The binder covers a surface of a bacterial carbohydrate-binding domain-containing protein where strands bearing aromatic and acidic side chains meet loops of mixed character. Every effect on binding described here, like every structure, is a computed prediction rather than a measurement.

Target sequence: MEYRVNRLTQPPALNADWADPIWQAAEIIRIEQFRPESSDHRPLTEARLLYSDAGIHGIFRAHDRYVRCVHTQFQDLVCKDSCVEVYFQPKAGQAENNGYLNLEMSGNGTLLSYYITDAKRAPGGFKAFVKLTPEQGRQVDIRSTLPAVVEPELSEPTEWCLQFFLPFTLLEAYVGPLGALPGQTWRCNLFKCADETSHPHWASWRPVRELNFHAPETFGAIRFA

Starting minibinder, 63 residues: MLTPEEREKIITRFKAIFLRQLPRFMSEEEMERVESLGPEEFYEEQKDHVRELSKRIFGELLD

The starting design has no reliably predicted placement on the target. Each mutant is made from, and compared with, the best design so far. Replacements are always in the binder.

## Mutant 1

Problem: Would Ile17 to Gln with Arg20 to Met likely compromise the binder's hold?

Solution: Yes, it likely would. Both positions lie in the first helix, but neither design docks convincingly, so contacts cannot explain the decline.

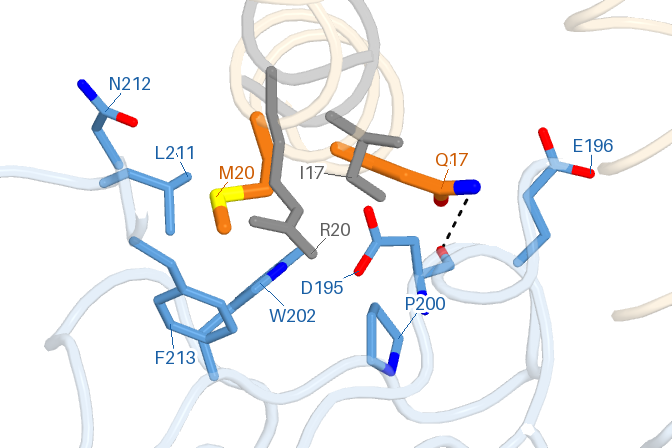
Ile17 to Gln and Arg20 to Met (old side chains gray, new orange), with target Asp195, Pro200 and Trp202 in blue. Dashes in these pictures mark polar contacts in a single prediction; only those that persist from model to model count as bonds in the text.

## Mutant 2

Problem: Is Arg13 to Asn with Ile17 to His tolerated without loss of predicted affinity?

Solution: No, predicted affinity is lost. These first-helix replacements also leave the placement uncertain, with no contacts to interpret. The starting design stays.

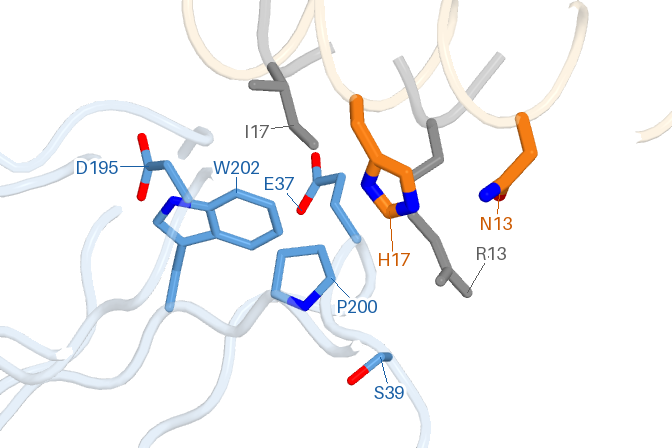
Arg13 to Asn and Ile17 to His, with target Glu37, Pro200 and Trp202.

## Mutant 3

Problem: How does Ile57 to Asn change affinity?

Solution: It probably raises it. The binder now has a defined placement, in which Asn57, on the third helix, hydrogen-bonds to the backbone of target Ser198, something isoleucine's side chain cannot do. Asn57 is carried forward.

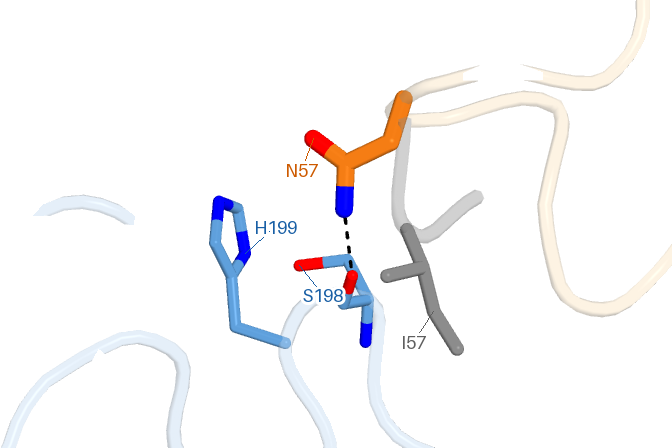
Ile57 to Asn, the old binder overlaid on the new pose, with target Ser198 and His199.

## Mutant 4

Problem: Does Arg20 to Ala with Arg24 to Thr help, hurt, or make no difference?

Solution: It hurts predicted binding. Arg20 forms a salt bridge with target Asp195 and lies against Trp202 and Phe213, while the binder's loop residue Arg24 meets target Leu77, Gly124 and Gly125. With both shortened, the placement becomes uncertain again, though neither replacement can be blamed alone.

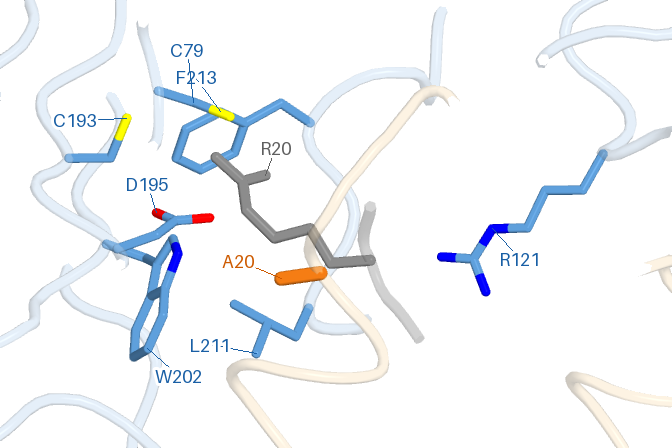
Arg20 to Ala, with target Asp195, Trp202 and Phe213.

## Mutant 5

Problem: Would Met31 to Tyr likely compromise the binder's hold?

Solution: Unlikely; the hold would probably tighten. In the second helix, Met31 only grazes target Arg121, whereas tyrosine rests against it, plausibly because a flat ring suits arginine's flat charged group. Binder Arg20 also gains a salt bridge with target Glu85. Tyr31 is kept.

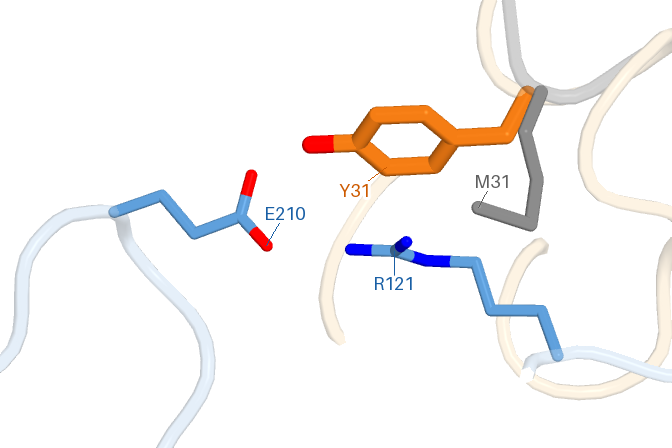
Met31 to Tyr, the old binder overlaid on the new pose, with target Arg121 and Glu210.

## Mutant 6

Problem: Is Arg24 to Pro tolerated without loss of predicted affinity?

Solution: No, predicted affinity falls. Arg24 touches target Phe126 and hydrogen-bonds to His214; proline trades these for a backbone hydrogen bond with target Gly124. Binder Ile17 and Gln21 also leave target Asp195, so the losses may outweigh the gains.

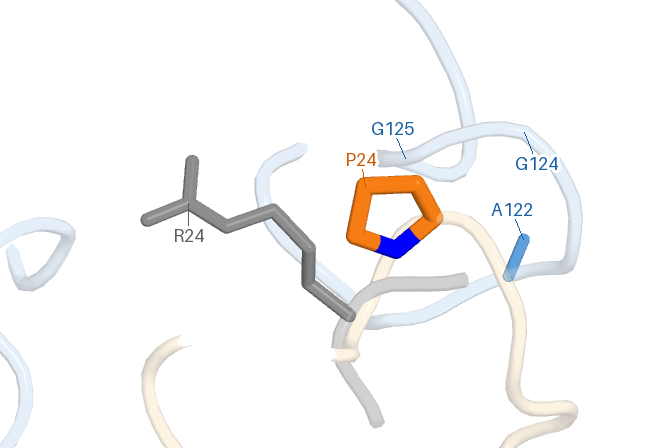
Arg24 to Pro, the old binder overlaid on the new pose, with target Gly124 and Gly125.

## Mutant 7

Problem: How does Leu22 to Asp with Arg24 to Pro change affinity?

Solution: It probably raises it. In the binder's loop, Leu22 has no steady partner, but Asp22 hydrogen-bonds to target His214, despite the like charges of nearby Glu85 and Glu104. Pro24 now nestles against target Arg121, Gly125 and Phe126, bonding backbone to backbone with Gly125, and binder Pro23 meets target Tyr114 and Phe126.

Since Pro24 alone fares worse, adding Asp22 makes the difference, perhaps by seating the loop where rigid prolines fit. Both are kept.

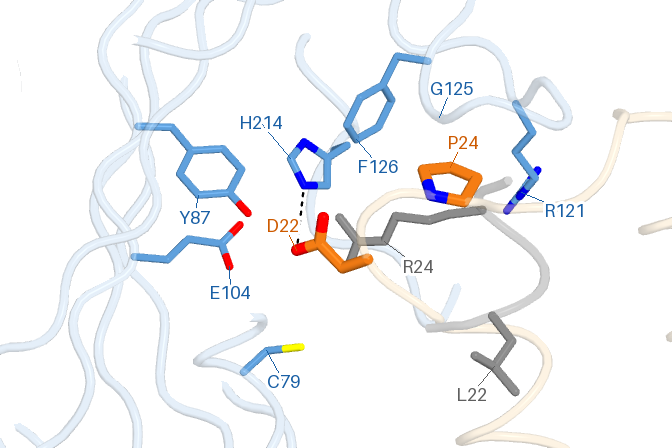
Leu22 to Asp and Arg24 to Pro, with target Arg121, Phe126 and His214.

## Mutant 8

Problem: Is Arg20 to Met helpful, harmful, or neutral?

Solution: Harmful to predicted binding. Methionine still lies against target Trp202, Leu211 and Phe213 but cannot form the salt bridge with Asp195. Nonpolar contact alone seems insufficient here.

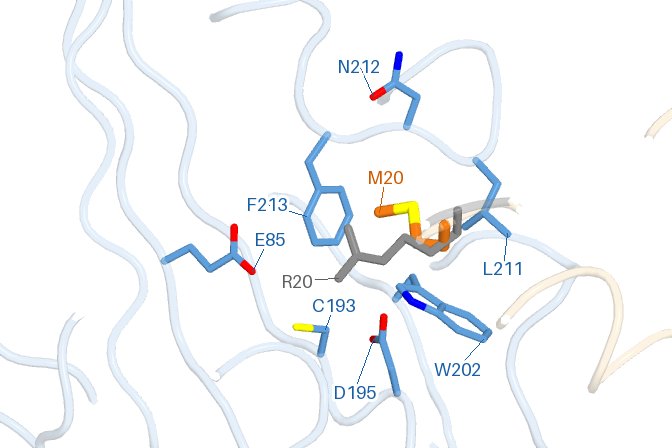
Arg20 to Met, with target Asp195, Trp202, Leu211 and Phe213.

## Mutant 9

Problem: Would Gln21 to Asn with Asp22 to Glu likely compromise the binder's hold?

Solution: Yes, likely severely. Neither residue at loop position 21 has a lasting contact. Glu22 keeps the hydrogen bond to target His214 and adds one to Tyr87, still near the target's two glutamates, while binder Tyr31 loses a hydrogen bond to target Arg121. These contacts hardly explain so large a drop.

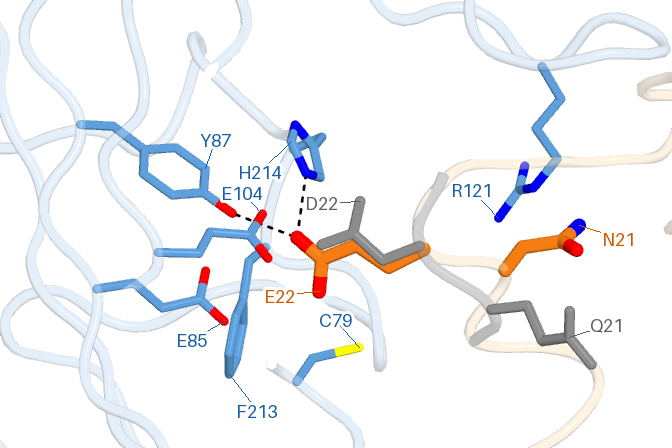
Gln21 to Asn and Asp22 to Glu, with target Glu85, Tyr87, Glu104 and His214.

## Mutant 10

Problem: Is Pro24 to Gln tolerated without loss of predicted affinity?

Solution: No, much predicted affinity is lost. Glutamine makes backbone hydrogen bonds with target Gly124 and Gly125 but lacks proline's contact with Arg121 and Phe126. Binder Asp22 also loses its bond to target His214, suggesting that proline helps hold the loop in shape.

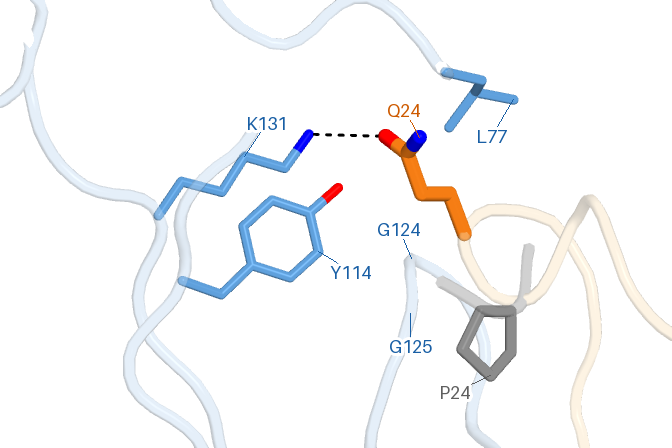
Pro24 to Gln, the old binder overlaid on the new pose, with target Gly124 and Gly125.

## Mutant 11

Problem: How does Arg56 to His change affinity?

Solution: It probably leaves it about unchanged. On the third helix, Arg56 forms a salt bridge with target Glu196 but sits near the target's positive Arg68. Histidine hydrogen-bonds to Arg68 instead, so lost attraction and relieved repulsion may cancel. Arg56 stays.

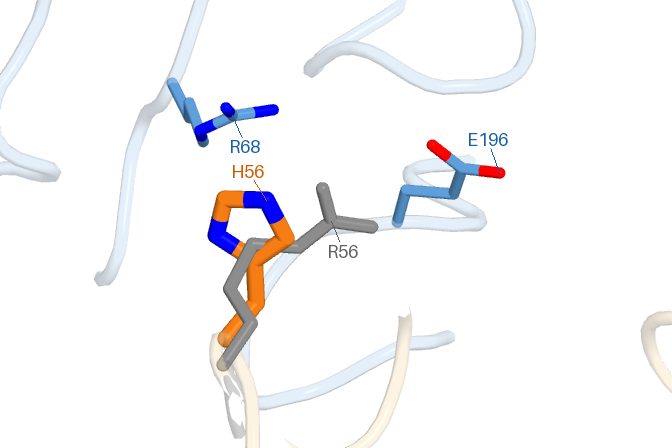
Arg56 to His, with target Arg68 and Glu196.

## Mutant 12

Problem: Does Arg20 to Glu help, hurt, or make no difference?

Solution: It greatly hurts predicted binding, and the binder no longer docks reliably. Reversing the charge presumably turns attraction to target Asp195 into repulsion.

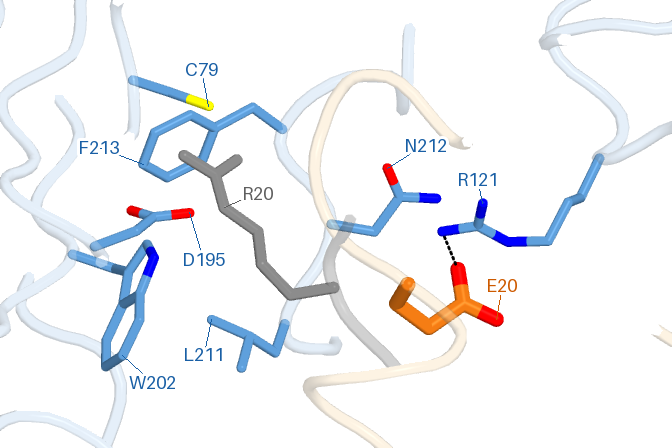
Arg20 to Glu, with target Asp195, Trp202 and Phe213.

## Mutant 13

Problem: Would Ala16 to His with Phe25 to Asp likely compromise the binder's hold?

Solution: Unlikely; a tighter hold is predicted. In the first helix, His16 touches target Glu37, as alanine does. In the loop, Phe25 only brushes target Ala122 and Pro123, whereas Asp25 hydrogen-bonds to the backbone of target Gly124. That bond may contribute, but neither replacement is tested alone. Both join the best design so far.

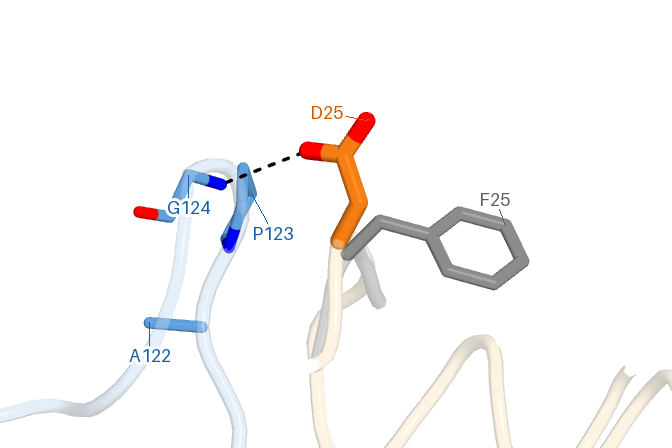
Phe25 to Asp, with target Ala122, Pro123 and Gly124.

## Mutant 14

Problem: Is Ile10 to Lys with Asp22 to Glu tolerated without loss of predicted affinity?

Solution: No, predicted affinity drops sharply. Position 10, in the first helix, has no steady target contact either way. The binder sits differently, and Glu22 lacks the bond to target His214, merely skimming Leu77, Gly124 and Lys131. Both Glu22 mutants fare badly, hinting that the extra length matters, though each carries another replacement.

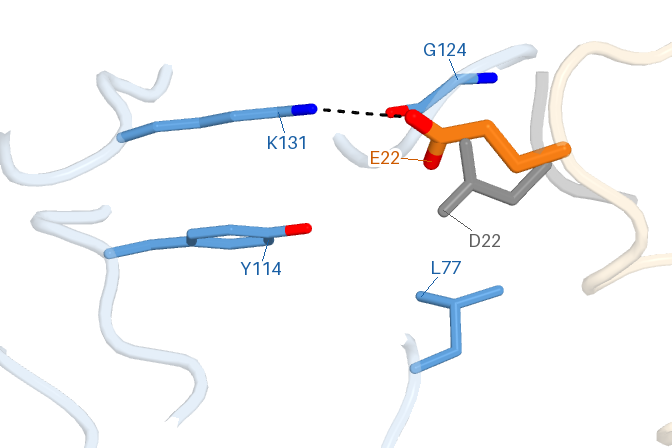
Asp22 to Glu, the old binder overlaid on the new pose, with target Leu77, Gly124 and Lys131.

## Mutant 15

Problem: How does Tyr31 to Met change affinity?

Solution: It probably lowers it greatly. Methionine still touches target Arg121, but binder Glu28 loses its packing and hydrogen bond there, and binder Met26 loses its backbone bond with target Ala122. New bonds from binder Arg20 and Gln21 to target Arg121 apparently do not compensate. The ring may keep that arginine positioned for its other partners.

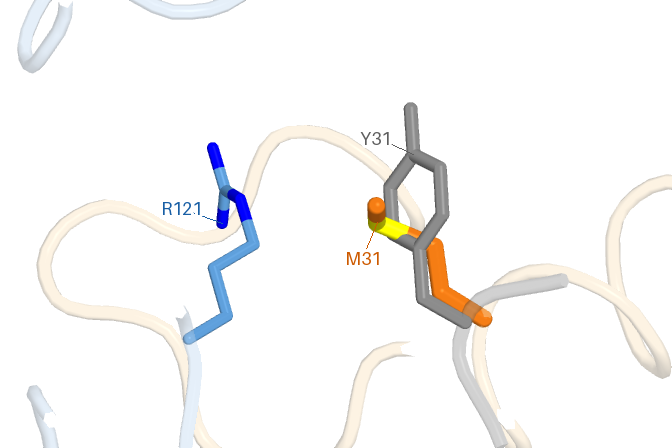
Tyr31 to Met, with target Arg121.

## Mutant 16

Problem: Is Asp22 to Gln with Tyr31 to Trp helpful, harmful, or neutral?

Solution: Very harmful to predicted binding. Trp31 retains contact with target Arg121, but Gln22 also lies there instead of bonding to target His214. Binder Pro23 comes away from target Leu77, Tyr114 and Phe126. The loop seems unseated, and either replacement could be responsible.

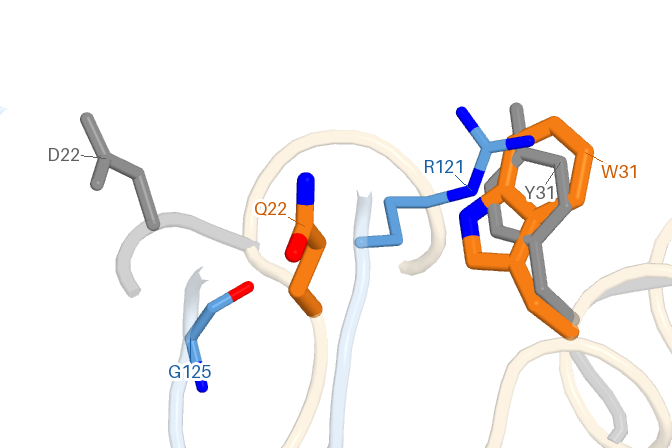
Asp22 to Gln and Tyr31 to Trp, the old binder overlaid on the new pose, with target Arg121 and Gly125.

## Mutant 17

Problem: Would Arg13 to Leu with His16 to Met likely compromise the binder's hold?

Solution: Unlikely; the hold probably stays about the same. Position 13 still meets target Pro200 and position 16 target Glu37, so these contacts appear to tolerate different chemistry. Neither replacement is kept.

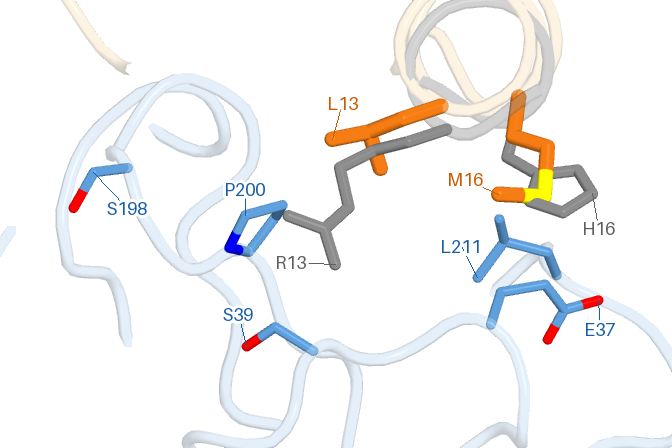
Arg13 to Leu and His16 to Met, with target Glu37 and Pro200.

## Mutant 18

Problem: Is Arg13 to Ile with Asp25 to His tolerated without loss of predicted affinity?

Solution: Yes, with predicted affinity about unchanged. Ile13 has less contact with target Pro200, and His25 gives up the bond to target Gly124, just grazing Ala122 and Pro123. Gains elsewhere may compensate: binder Ile17 meets target Asp195, and binder Asn57 bonds to the backbone of target Glu196. Neither replacement is kept.

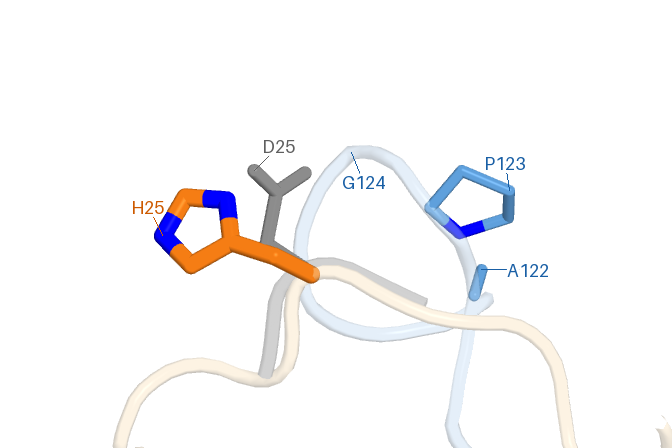
Asp25 to His, with target Ala122, Pro123 and Gly124.

## What the predictions favor

The best design overall is mutant 13, predicted to bind far better than the start. It carries His16, Asp22, Pro24, Asp25, Tyr31 and Asn57.

Final sequence: MLTPEEREKIITRFKHIFLRQDPPDMSEEEYERVESLGPEEFYEEQKDHVRELSKRNFGELLD

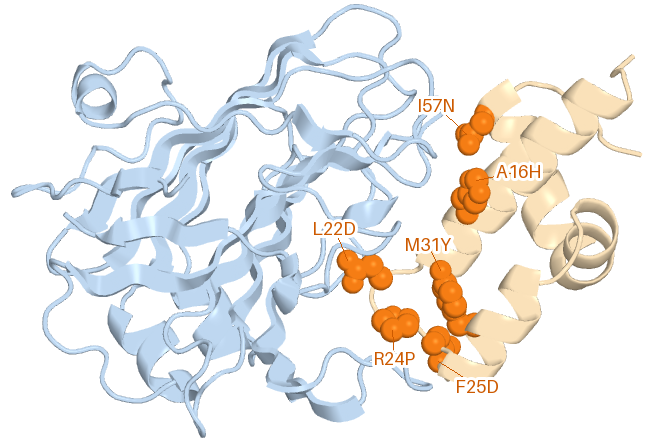
The final complex, with the target pale blue, the binder pale orange and side chains that differ from the start as orange spheres.

On the binder's first helix, the predictions favor a long, positive Arg20, which pairs with target Asp195 while lying against Trp202, Leu211 and Phe213. Nearby, the binder's nonpolar Ile17 covers target Pro200 and Trp202. In the loop, they favor a short hydrogen-bond acceptor, Asp22, facing target His214, together with rigid Pro23 and Pro24 against target Phe126. On the other helices, they favor aromatic Tyr31 alongside Glu28 at target Arg121, and polar Asn57, which in the final design bonds to the backbone of target Thr197.

Binder positions 13, 16, 25 and 56 appear more forgiving. The predictions disfavor removing or reversing the charge at 20, giving up proline at 24 once Asp22 is present, and returning to methionine at 31. Lengthening Asp22 also looks risky, although that evidence comes only from paired replacements.